# Mutations in an antibody Fv against a phage protein

The target is a phage protein from Pseudomonadota, or possibly a single domain of it. The site consists mostly of β-strands that display aromatic side chains among charged ones, bordered by acidic loops and part of a helix.

Target sequence: MSIVRKGVVVTGEYSGWKIVVVGDHDGDTGGYYLYLKKSDTEGFDYWFEHEAELQAQLFDFEVEWIAY

Starting Fv: VH: QVQLVQSGAEVKKPGSSVKVSCKASGGSFRTIGVHWVRQAPGQGLEWMGGIRPIVGMIDYNQRFKGRVTITADESTSTAYMELSSLRSEDTAVYYCARGARRLGSSFIFAYWGQGTLVTVSS VL: DIVMTQTPLSLSVTPGQPASISCRSSQSVLDIFGRTSLHWYLQKPGQSPQLLIYFASDRFSGVPDRFSGSGSGTDFTLKISRVEAEDVGVYYCMQGLQLPATFGQGTKLEIK

Co-folded model of the target and the binder:
């Protein structure tokens, strides 16, 4: 599994939060982890089985993505 | 099969520290990580904090005001919780807990360690 | 902090009869992806907690279908359609939406 994308949310309630996507295509789960990090000591994690589901949720954010 | 095996019971004096270990098996340690929950005798459950190693994310319950330090050793899939400046009210069973793969969040505690009793007495 | 309030705090039930436990949150526990971050645990006497229900209504693997969860917003209910002797213990609701994650006070279920 590896980090697929990183970015920063640029609008809304979560503006300034870091967002990290980790893919597990060939690993134990076969899905995607999404991490939403406010700070080094506050954040959340989510898991999605399918890329389409993850992409649908990401459209609810405006993210400044870093090329990865 | 996921298993969480904790270190043994400890008796401590006020003002000292305790460090409890939690060895996780069954994969996904780096992504899901481990959370810590305590239970004083006859009382309810209190979340203390959690760690997700792959992103370096360590969340703390601010009620402990920096007395709790949570770490992980990825090479052994072992998480640690250290509680400092112990008081008698810190006497409790300390559990480690972990989310299951495919449940959607590490805050859904599907698996629990056996618990570690820490007794703080003079 | 989100305060989780359970009622009743104690329940005495005849085997085979239904039971219902209420959990109220001090504010919404709906996450940014539309999922309700409300989970139920059972702690049997002398044991570690075990997960019953996650996301308000989804049963965890191996949990009997006599357990069901429902609710939305701030009001949630755990129901046991027919209580069995093995169901005794303390039931906790928990929110995982906002830090710190918080549990209700617990509801003790006894057989009478």
């Amino acid at each position: 599994m590896s980090i697929v994308r990183k970015g920063v949310v640029v609008t809304g309630e979560y503006s300034g939060w870091k967002i990290v996507v980790v893919g597990d295509h060939d690993g134990d789960t076969g899905g995607y982890y999404l991490y939403l990090k406010k700070s080094d000591t506050e954040g959340f994690d989510y898991w999605f089985e399918h890329e389409a589901e993850l992409q649908a949720q990401l459209f609810d954010f405006e993210v400044e993505w870093i090329a990865y | 099969q996921v298993q969480l095996v904790q270190s043994g019971a400890e008796v401590k004096k006020p003002g000292s520290s305790v460090k409890v270990s939690c060895k996780a098996s069954g994969g996904s340690f780096r992504t899901i990580g481990v959370h810590w929950v305590r239970q004083a005798p006859g009382q309810g459950l209190e979340w203390m904090g959690g760690i997700r190693p792959i992103v370096g994310m360590i969340d703390y319950n601010q009620r402990f005001k920096g007395r709790v330090t949570i770490t992980a050793d990825e090479s052994t899939s072992t998480a640690y919780m250290e509680l400092s400046s112990l008081r008698s009210e810190d006497t409790a069973v300390y559990y480690c807990a972990r989310g299951a793969r495919r449940l959607g969040s590490s805050f859904i505690f599907a698996y629990w360690g056996q618990g570690t009793l820490v007794t703080v007495s003079s | 902090d989100i305060v989780m309030t359970q009622t009743p705090l104690s329940l005495s039930v005849t085997p085979g009869q239904p039971a219902s436990i209420s959990c109220r949150s001090s504010q919404s526990v709906l996450d940014i992806f539309g999922r309700t971050s409300l989970h139920w645990y059972l702690q049997k006497p002398g044991q570690s907690p075990q997960l019953l229900i996650y996301f308000a209504s989804d049963r965890f693997s191996g949990v009997p279908d006599r357990f069901s969860g429902s609710g939305s917003g701030t009001d949630f209910t755990l129901k046991i359609s027919r209580v069995e002797a093995e169901d005794v213990g303390v039931y906790y609701c928990m929110q995982g939406l906002q830090l710190p994650a918080t549990f209700g006070q617990g509801t003790k279920l006894e057989i009478k």

All structures and binding outcomes described here are computed, and none is an experimental result. Numbering runs sequentially along each chain and follows no antibody scheme. Antibody residues carry the prefix VH or VL, and residues without a prefix belong to the target.

In the starting model, CDR-H2 lies over Tyr35 and its neighbours, CDR-H3 hydrogen-bonds along the strand bearing Asp45 and Trp47, and CDR-L1 covers a largely aromatic patch around Phe61. Each design adds a mutation to the reference, meaning the best design so far, and is compared with it.

## VH Thr31 to Leu

VH Thr31, in CDR-H1, rests against Met1 and Tyr33, hydrogen-bonds to Tyr33, and uses its backbone to bond to Tyr35. With leucine here, predicted binding is about the same. The larger side chain reaches Val22 and Asp24 but cannot make the Tyr33 hydrogen bond, so added packing may offset the lost polar contact. Threonine stays.

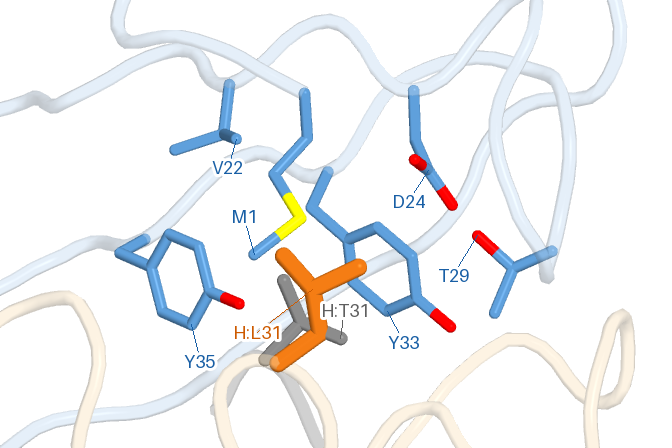
VH Thr31 to Leu, with the old side chain in gray, the new one in orange, and target residues including Met1, Val22, Asp24 and Tyr33 in blue. The close-ups each come from a single predicted structure, whose polar contacts are dashed; the discussion ignores those that don't recur across predictions.

## VH Asp59 to Glu

In CDR-H2, VH Asp59 hydrogen-bonds to the backbone of Glu42 and Gly43. Lengthening it to glutamate leaves predicted binding essentially unchanged. Glutamate keeps the Gly43 bond and trades the other for packing against Thr41 and Glu42, apparently an even exchange.

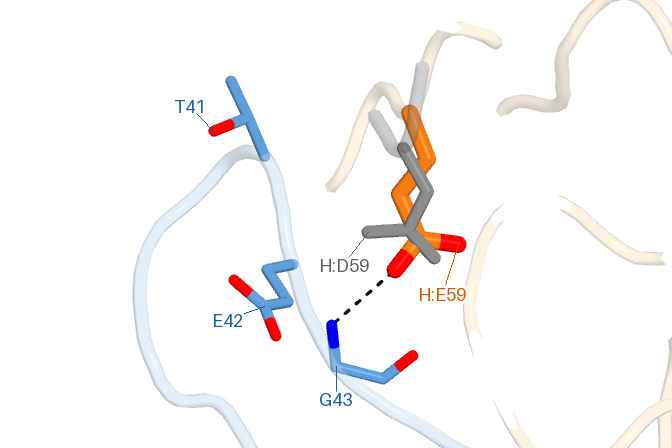
VH Asp59 to Glu beside Thr41, Glu42 and Gly43.

## VH Ser106 to Pro

VH Ser106, in CDR-H3, holds Asp45 through both backbone and side-chain hydrogen bonds. Predicted binding is weaker with proline. The complex cannot be modelled reliably, so there are no new contacts to interpret. Proline has neither an amide hydrogen nor a hydroxyl, which probably leaves Asp45 without these donors.

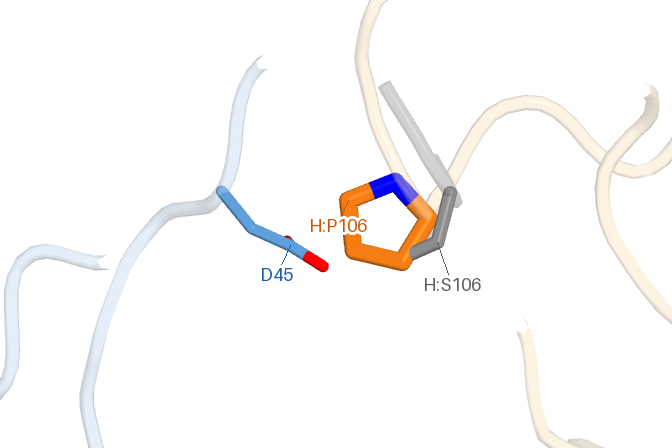
VH Ser106 to Pro, shown with Asp45.

## VH Gly104 to Arg

VH Gly104, also in CDR-H3, pairs backbone to backbone with Trp47. Arginine makes no appreciable difference to predicted binding. The backbone bond survives and the side chain finds no partner, suggesting that there is room here which arginine does not put to use.

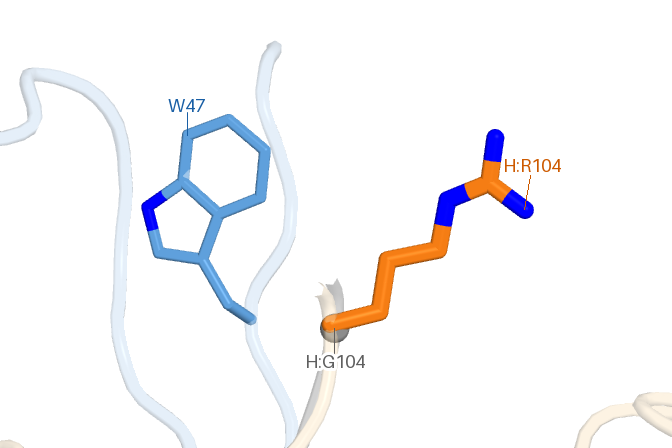
VH Gly104 to Arg next to Trp47.

## VH Thr31 to Phe

This mutation puts an aromatic ring where VH Thr31 meets Met1 and Tyr33. Predicted binding stays level. Phenylalanine touches Val22, Asp24 and Tyr33 and retains the backbone bond to Tyr35, but gives up Met1 and the Tyr33 hydrogen bond. Gains and losses seem to cancel, and the starting Fv remains the reference.

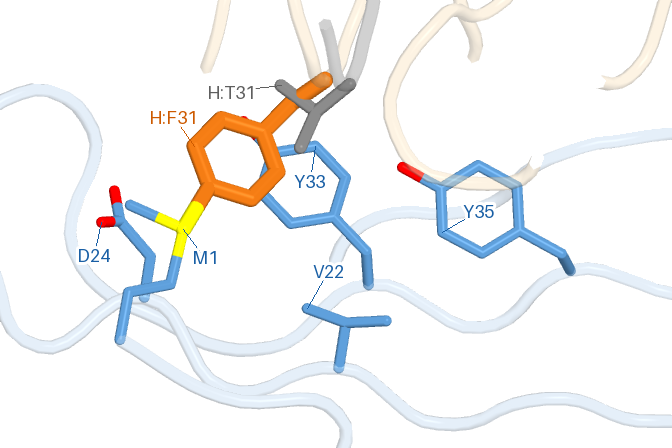
VH Thr31 to Phe among Met1, Val22, Asp24, Tyr33 and Tyr35.

## VH Met57 to Leu

VH Met57, in CDR-H2, lies against Tyr35, Lys37 and Gly43. With leucine, predicted binding is stronger, and this design becomes the reference. Leucine leaves Tyr35 and sits against Lys37, Glu42 and Gly43, while VH Val55 also gains contact with Lys37. A shorter, branched side chain may fit this surface more closely and lose less flexibility on binding.

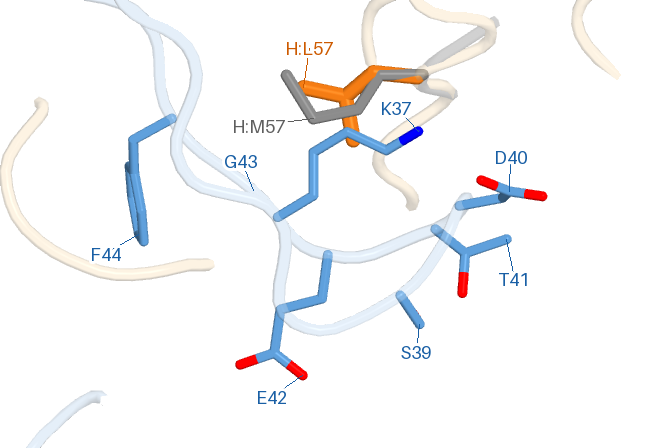
VH Met57 to Leu, with target residues including Lys37, Glu42 and Gly43.

## VH Leu57 to Phe

Phenylalanine now replaces VH Leu57 at its contact with Lys37, Glu42 and Gly43. The result is weaker predicted binding. The ring touches Tyr35 and Lys37 but loses Glu42 and Gly43. Nearby, VH Ile54 comes off Tyr35, and VH Val55 loses its packing and backbone bond with Lys37. The bulk probably unsettles CDR-H2 more than a new salt bridge from VH Asp59 to Lys37 can repay.

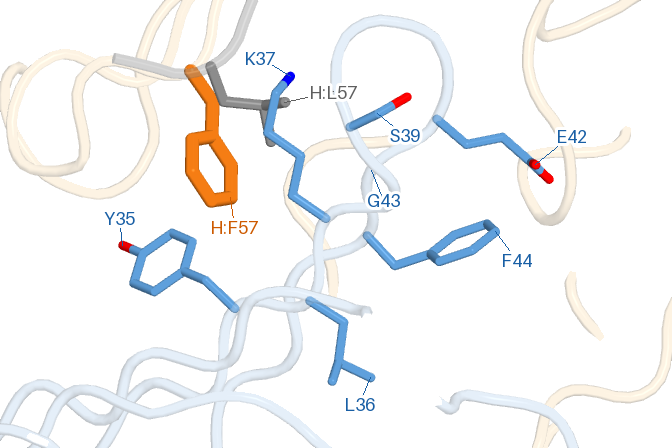
VH Leu57 to Phe near Tyr35, Lys37, Glu42 and Gly43.

## VH Arg52 to Tyr

VH Arg52, in CDR-H2, leans on Tyr35 and forms a salt bridge with Asp45. Predicted binding is comparable with tyrosine, which packs against both residues. Ring contact can apparently stand in for the charge pair, though with no clear advantage, so the reference keeps arginine.

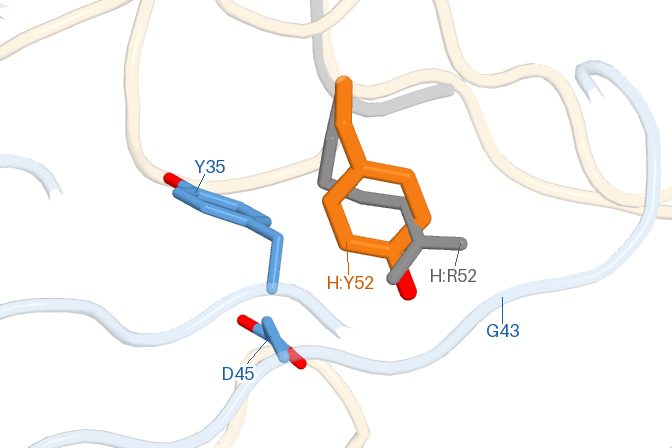
VH Arg52 to Tyr with Tyr35, Gly43 and Asp45.

## VH Leu57 to Ser

Here a small polar residue takes the place of VH Leu57 against Lys37, Glu42 and Gly43. Predicted binding is weaker, and the placement of the Fv is too uncertain to read contacts from. Serine likely supplies too little nonpolar surface. Taken with methionine and phenylalanine, this points to a preference for a compact hydrophobic side chain of medium size.

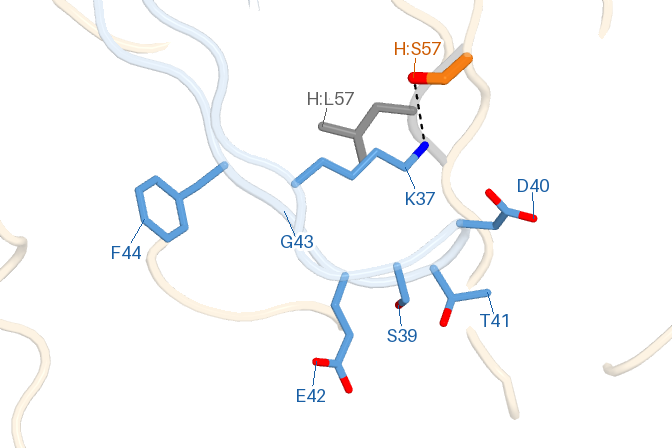
VH Leu57 to Ser, shown with Lys37, Glu42, Gly43 and their neighbours.

## VH Thr31 to Ser

In the current reference, VH Thr31 touches Met1 and Tyr33 and bonds through its backbone to Tyr35. Trimming it to serine has little effect on predicted binding. Serine keeps these contacts and hydrogen-bonds to Tyr33, so the threonine methyl group appears dispensable.

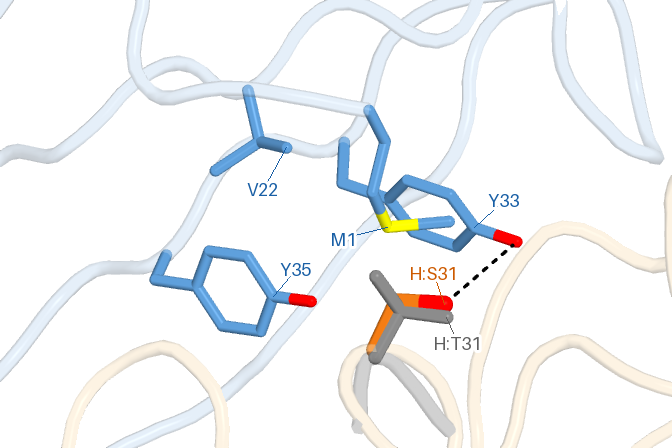
VH Thr31 to Ser beside Met1, Val22, Tyr33 and Tyr35.

## VH Arg101 to Pro

VH Arg101, in CDR-H3, lies along the loop residues Asp28 and Thr29 and makes a salt bridge with Asp28. Proline gives stronger predicted binding and is carried forward with VH Leu57. Its ring contacts Thr29, Tyr33 and Trp47, while Asp28 picks up a hydrogen bond from VH Ser28. Proline may help by restricting CDR-H3 to a suitable shape, although that effect cannot be separated here from the new contacts.

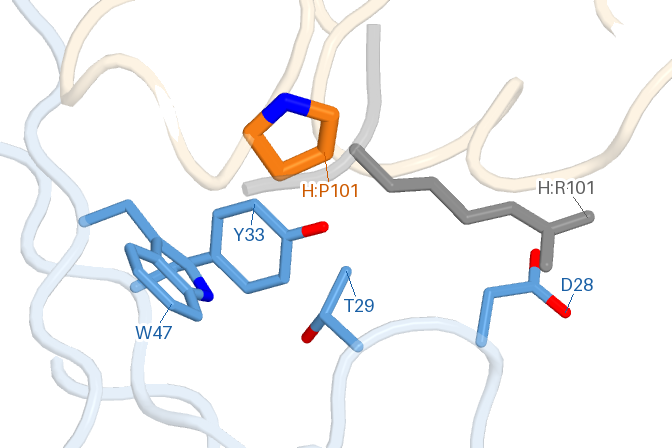
VH Arg101 to Pro among Asp28, Thr29, Tyr33 and Trp47.

## VH Ser106 to Thr

Threonine adds a methyl group to VH Ser106, whose backbone and hydroxyl both bond to Asp45. Predicted binding comes out weaker. The hydrogen bonds persist and threonine also packs against Asp45, but VH Pro101 loses contact with Tyr33 and Trp47. The β-branch may crowd the position and shift the loop, so a hydroxyl alone seems insufficient.

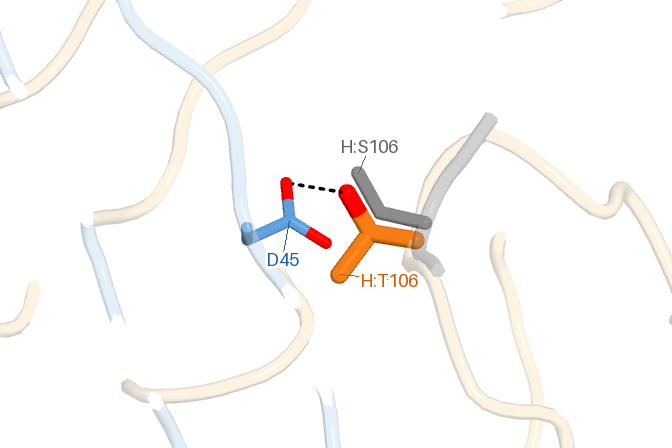
VH Ser106 to Thr next to Asp45.

## VL Phe33 to Leu

VL Phe33, in CDR-L1, sits among Leu34, Tyr46, Phe48, Gln57 and Phe61. Predicted binding holds steady with leucine. The smaller side chain no longer reaches Leu34 or Phe61, while VL Ile32 gains contact with Tyr46. Covering Tyr46, Phe48 and Gln57 may be enough.

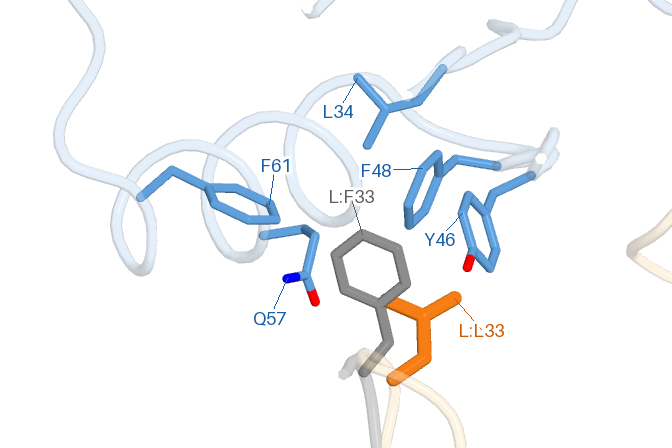
VL Phe33 to Leu with Leu34, Tyr46, Phe48, Gln57 and Phe61.

## VL Phe33 to Ile

The same VL Phe33 ring, spanning the patch from Tyr46 to Phe61, is exchanged for β-branched isoleucine. Again, predicted binding is similar to that of the reference. The contacts match those of leucine, suggesting that hydrophobic character matters more here than exact shape. Phenylalanine is retained.

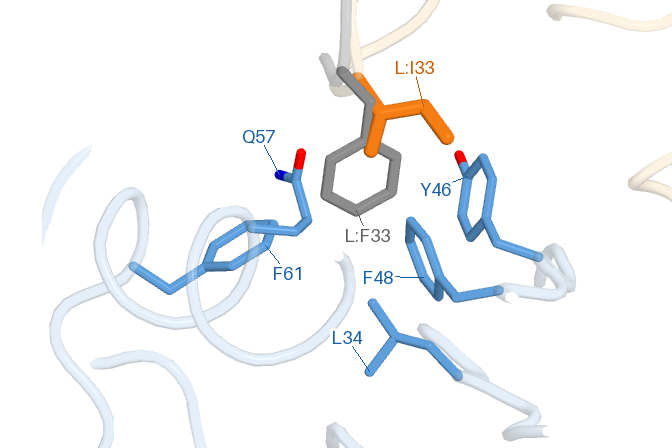
VL Phe33 to Ile with Leu34, Tyr46, Phe48, Gln57 and Phe61.

## VL Arg35 to Tyr

VL Arg35, further along CDR-L1, only grazes Tyr46 and Trp47. When it becomes tyrosine, predicted binding is weaker. Tyrosine makes just a glancing contact with Phe48, and VH Pro101 comes away from Tyr33 and Trp47. The local contacts do not explain the outcome, though losing a positive charge near an acidic target could contribute.

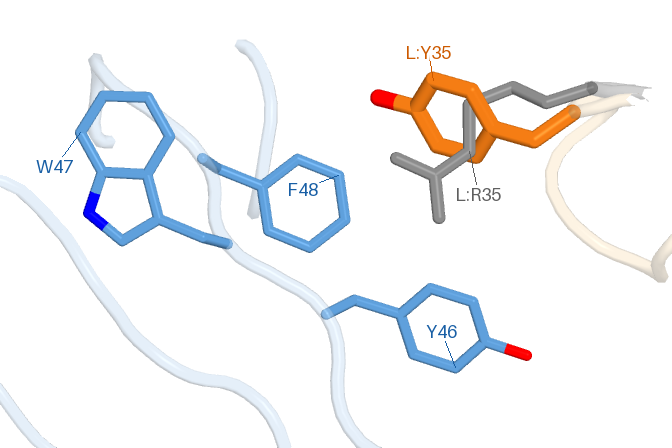
VL Arg35 to Tyr near Tyr46, Trp47 and Phe48.

## VH Thr31 to Ser alongside VH Pro101

VH Thr31 still contacts Met1, Tyr33 and Tyr35 in the reference that carries VH Pro101. In this setting too, serine leaves predicted binding much as it was. It reproduces the packing and hydrogen bonds of threonine, and the loss of a contact between VH Arg30 and Met1 has no evident cost. The reference is unchanged.

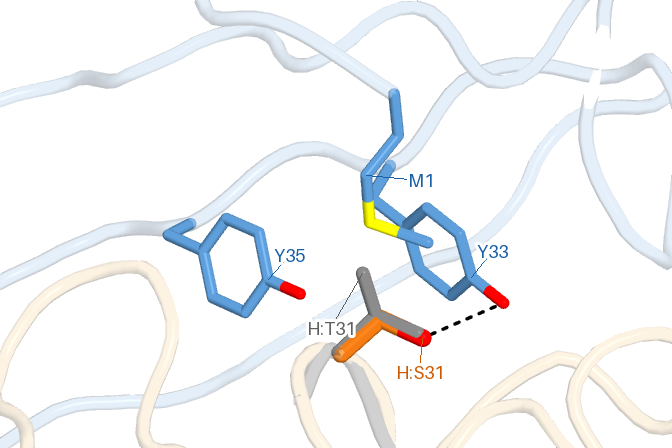
VH Thr31 to Ser with Met1, Tyr33 and Tyr35.

## VH Gly104 to Tyr

VH Gly104 engages the target only through its backbone bond with Trp47. Predicted binding is stronger with tyrosine, making this design the reference. The bond remains and the ring settles against Tyr46 and Phe48. Since arginine gained nothing here in the starting Fv, aromatic packing is a likelier cause than size alone. VH Pro101 meanwhile loses its contacts with Thr29, Tyr33 and Trp47, which suggests that they are not essential.

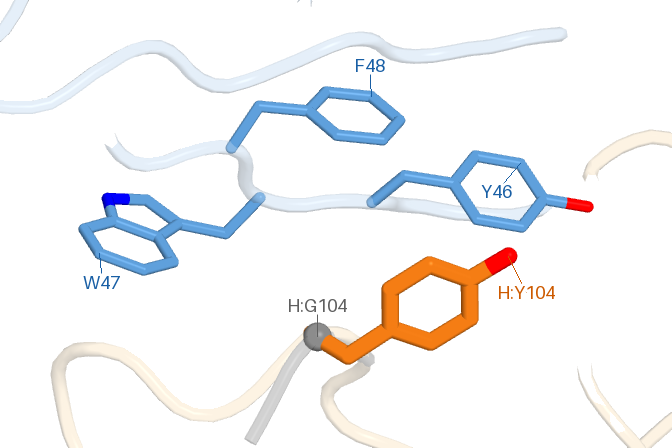
VH Gly104 to Tyr beside Tyr46, Trp47 and Phe48.

## The resulting Fv and its interface

The best design of the series combines VH Met57 to Leu, VH Arg101 to Pro and VH Gly104 to Tyr. Its predicted binding is far stronger than that of the starting Fv, and its interface is modelled with moderate confidence.

Final Fv: VH: QVQLVQSGAEVKKPGSSVKVSCKASGGSFRTIGVHWVRQAPGQGLEWMGGIRPIVGLIDYNQRFKGRVTITADESTSTAYMELSSLRSEDTAVYYCARGAPRLYSSFIFAYWGQGTLVTVSS VL: DIVMTQTPLSLSVTPGQPASISCRSSQSVLDIFGRTSLHWYLQKPGQSPQLLIYFASDRFSGVPDRFSGSGSGTDFTLKISRVEAEDVGVYYCMQGLQLPATFGQGTKLEIK

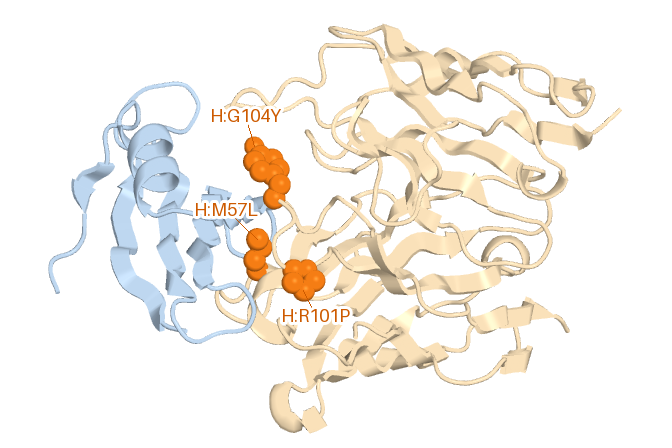
The whole final complex, with the target in pale blue, the Fv in pale orange, and side chains that differ from the start as orange spheres.

The predictions favour a CDR-H3 that hydrogen-bonds along the strand from Asp45 to Phe48 and covers its aromatic side chains. That means a small, unbranched serine at VH 106 and tyrosine at VH 104. Proline is preferred to arginine at VH 101, possibly for loop shape. In CDR-H2, leucine at VH 57 suits Lys37, Glu42 and Gly43, while VH Ile54 and VH Val55, neither of them varied, cover Tyr35.

Other contacts allow more choice. VH 31 accepts small polar or larger hydrophobic residues, all of which keep the backbone bond to Tyr35. VH 52 takes arginine or tyrosine, VH 59 either acidic residue, and VL 33 phenylalanine, leucine or isoleucine.

The models disfavour proline or threonine at VH 106, a bulky ring or a small polar residue at VH 57, and tyrosine in place of VL Arg35, which forms a salt bridge with Glu53 in the final complex.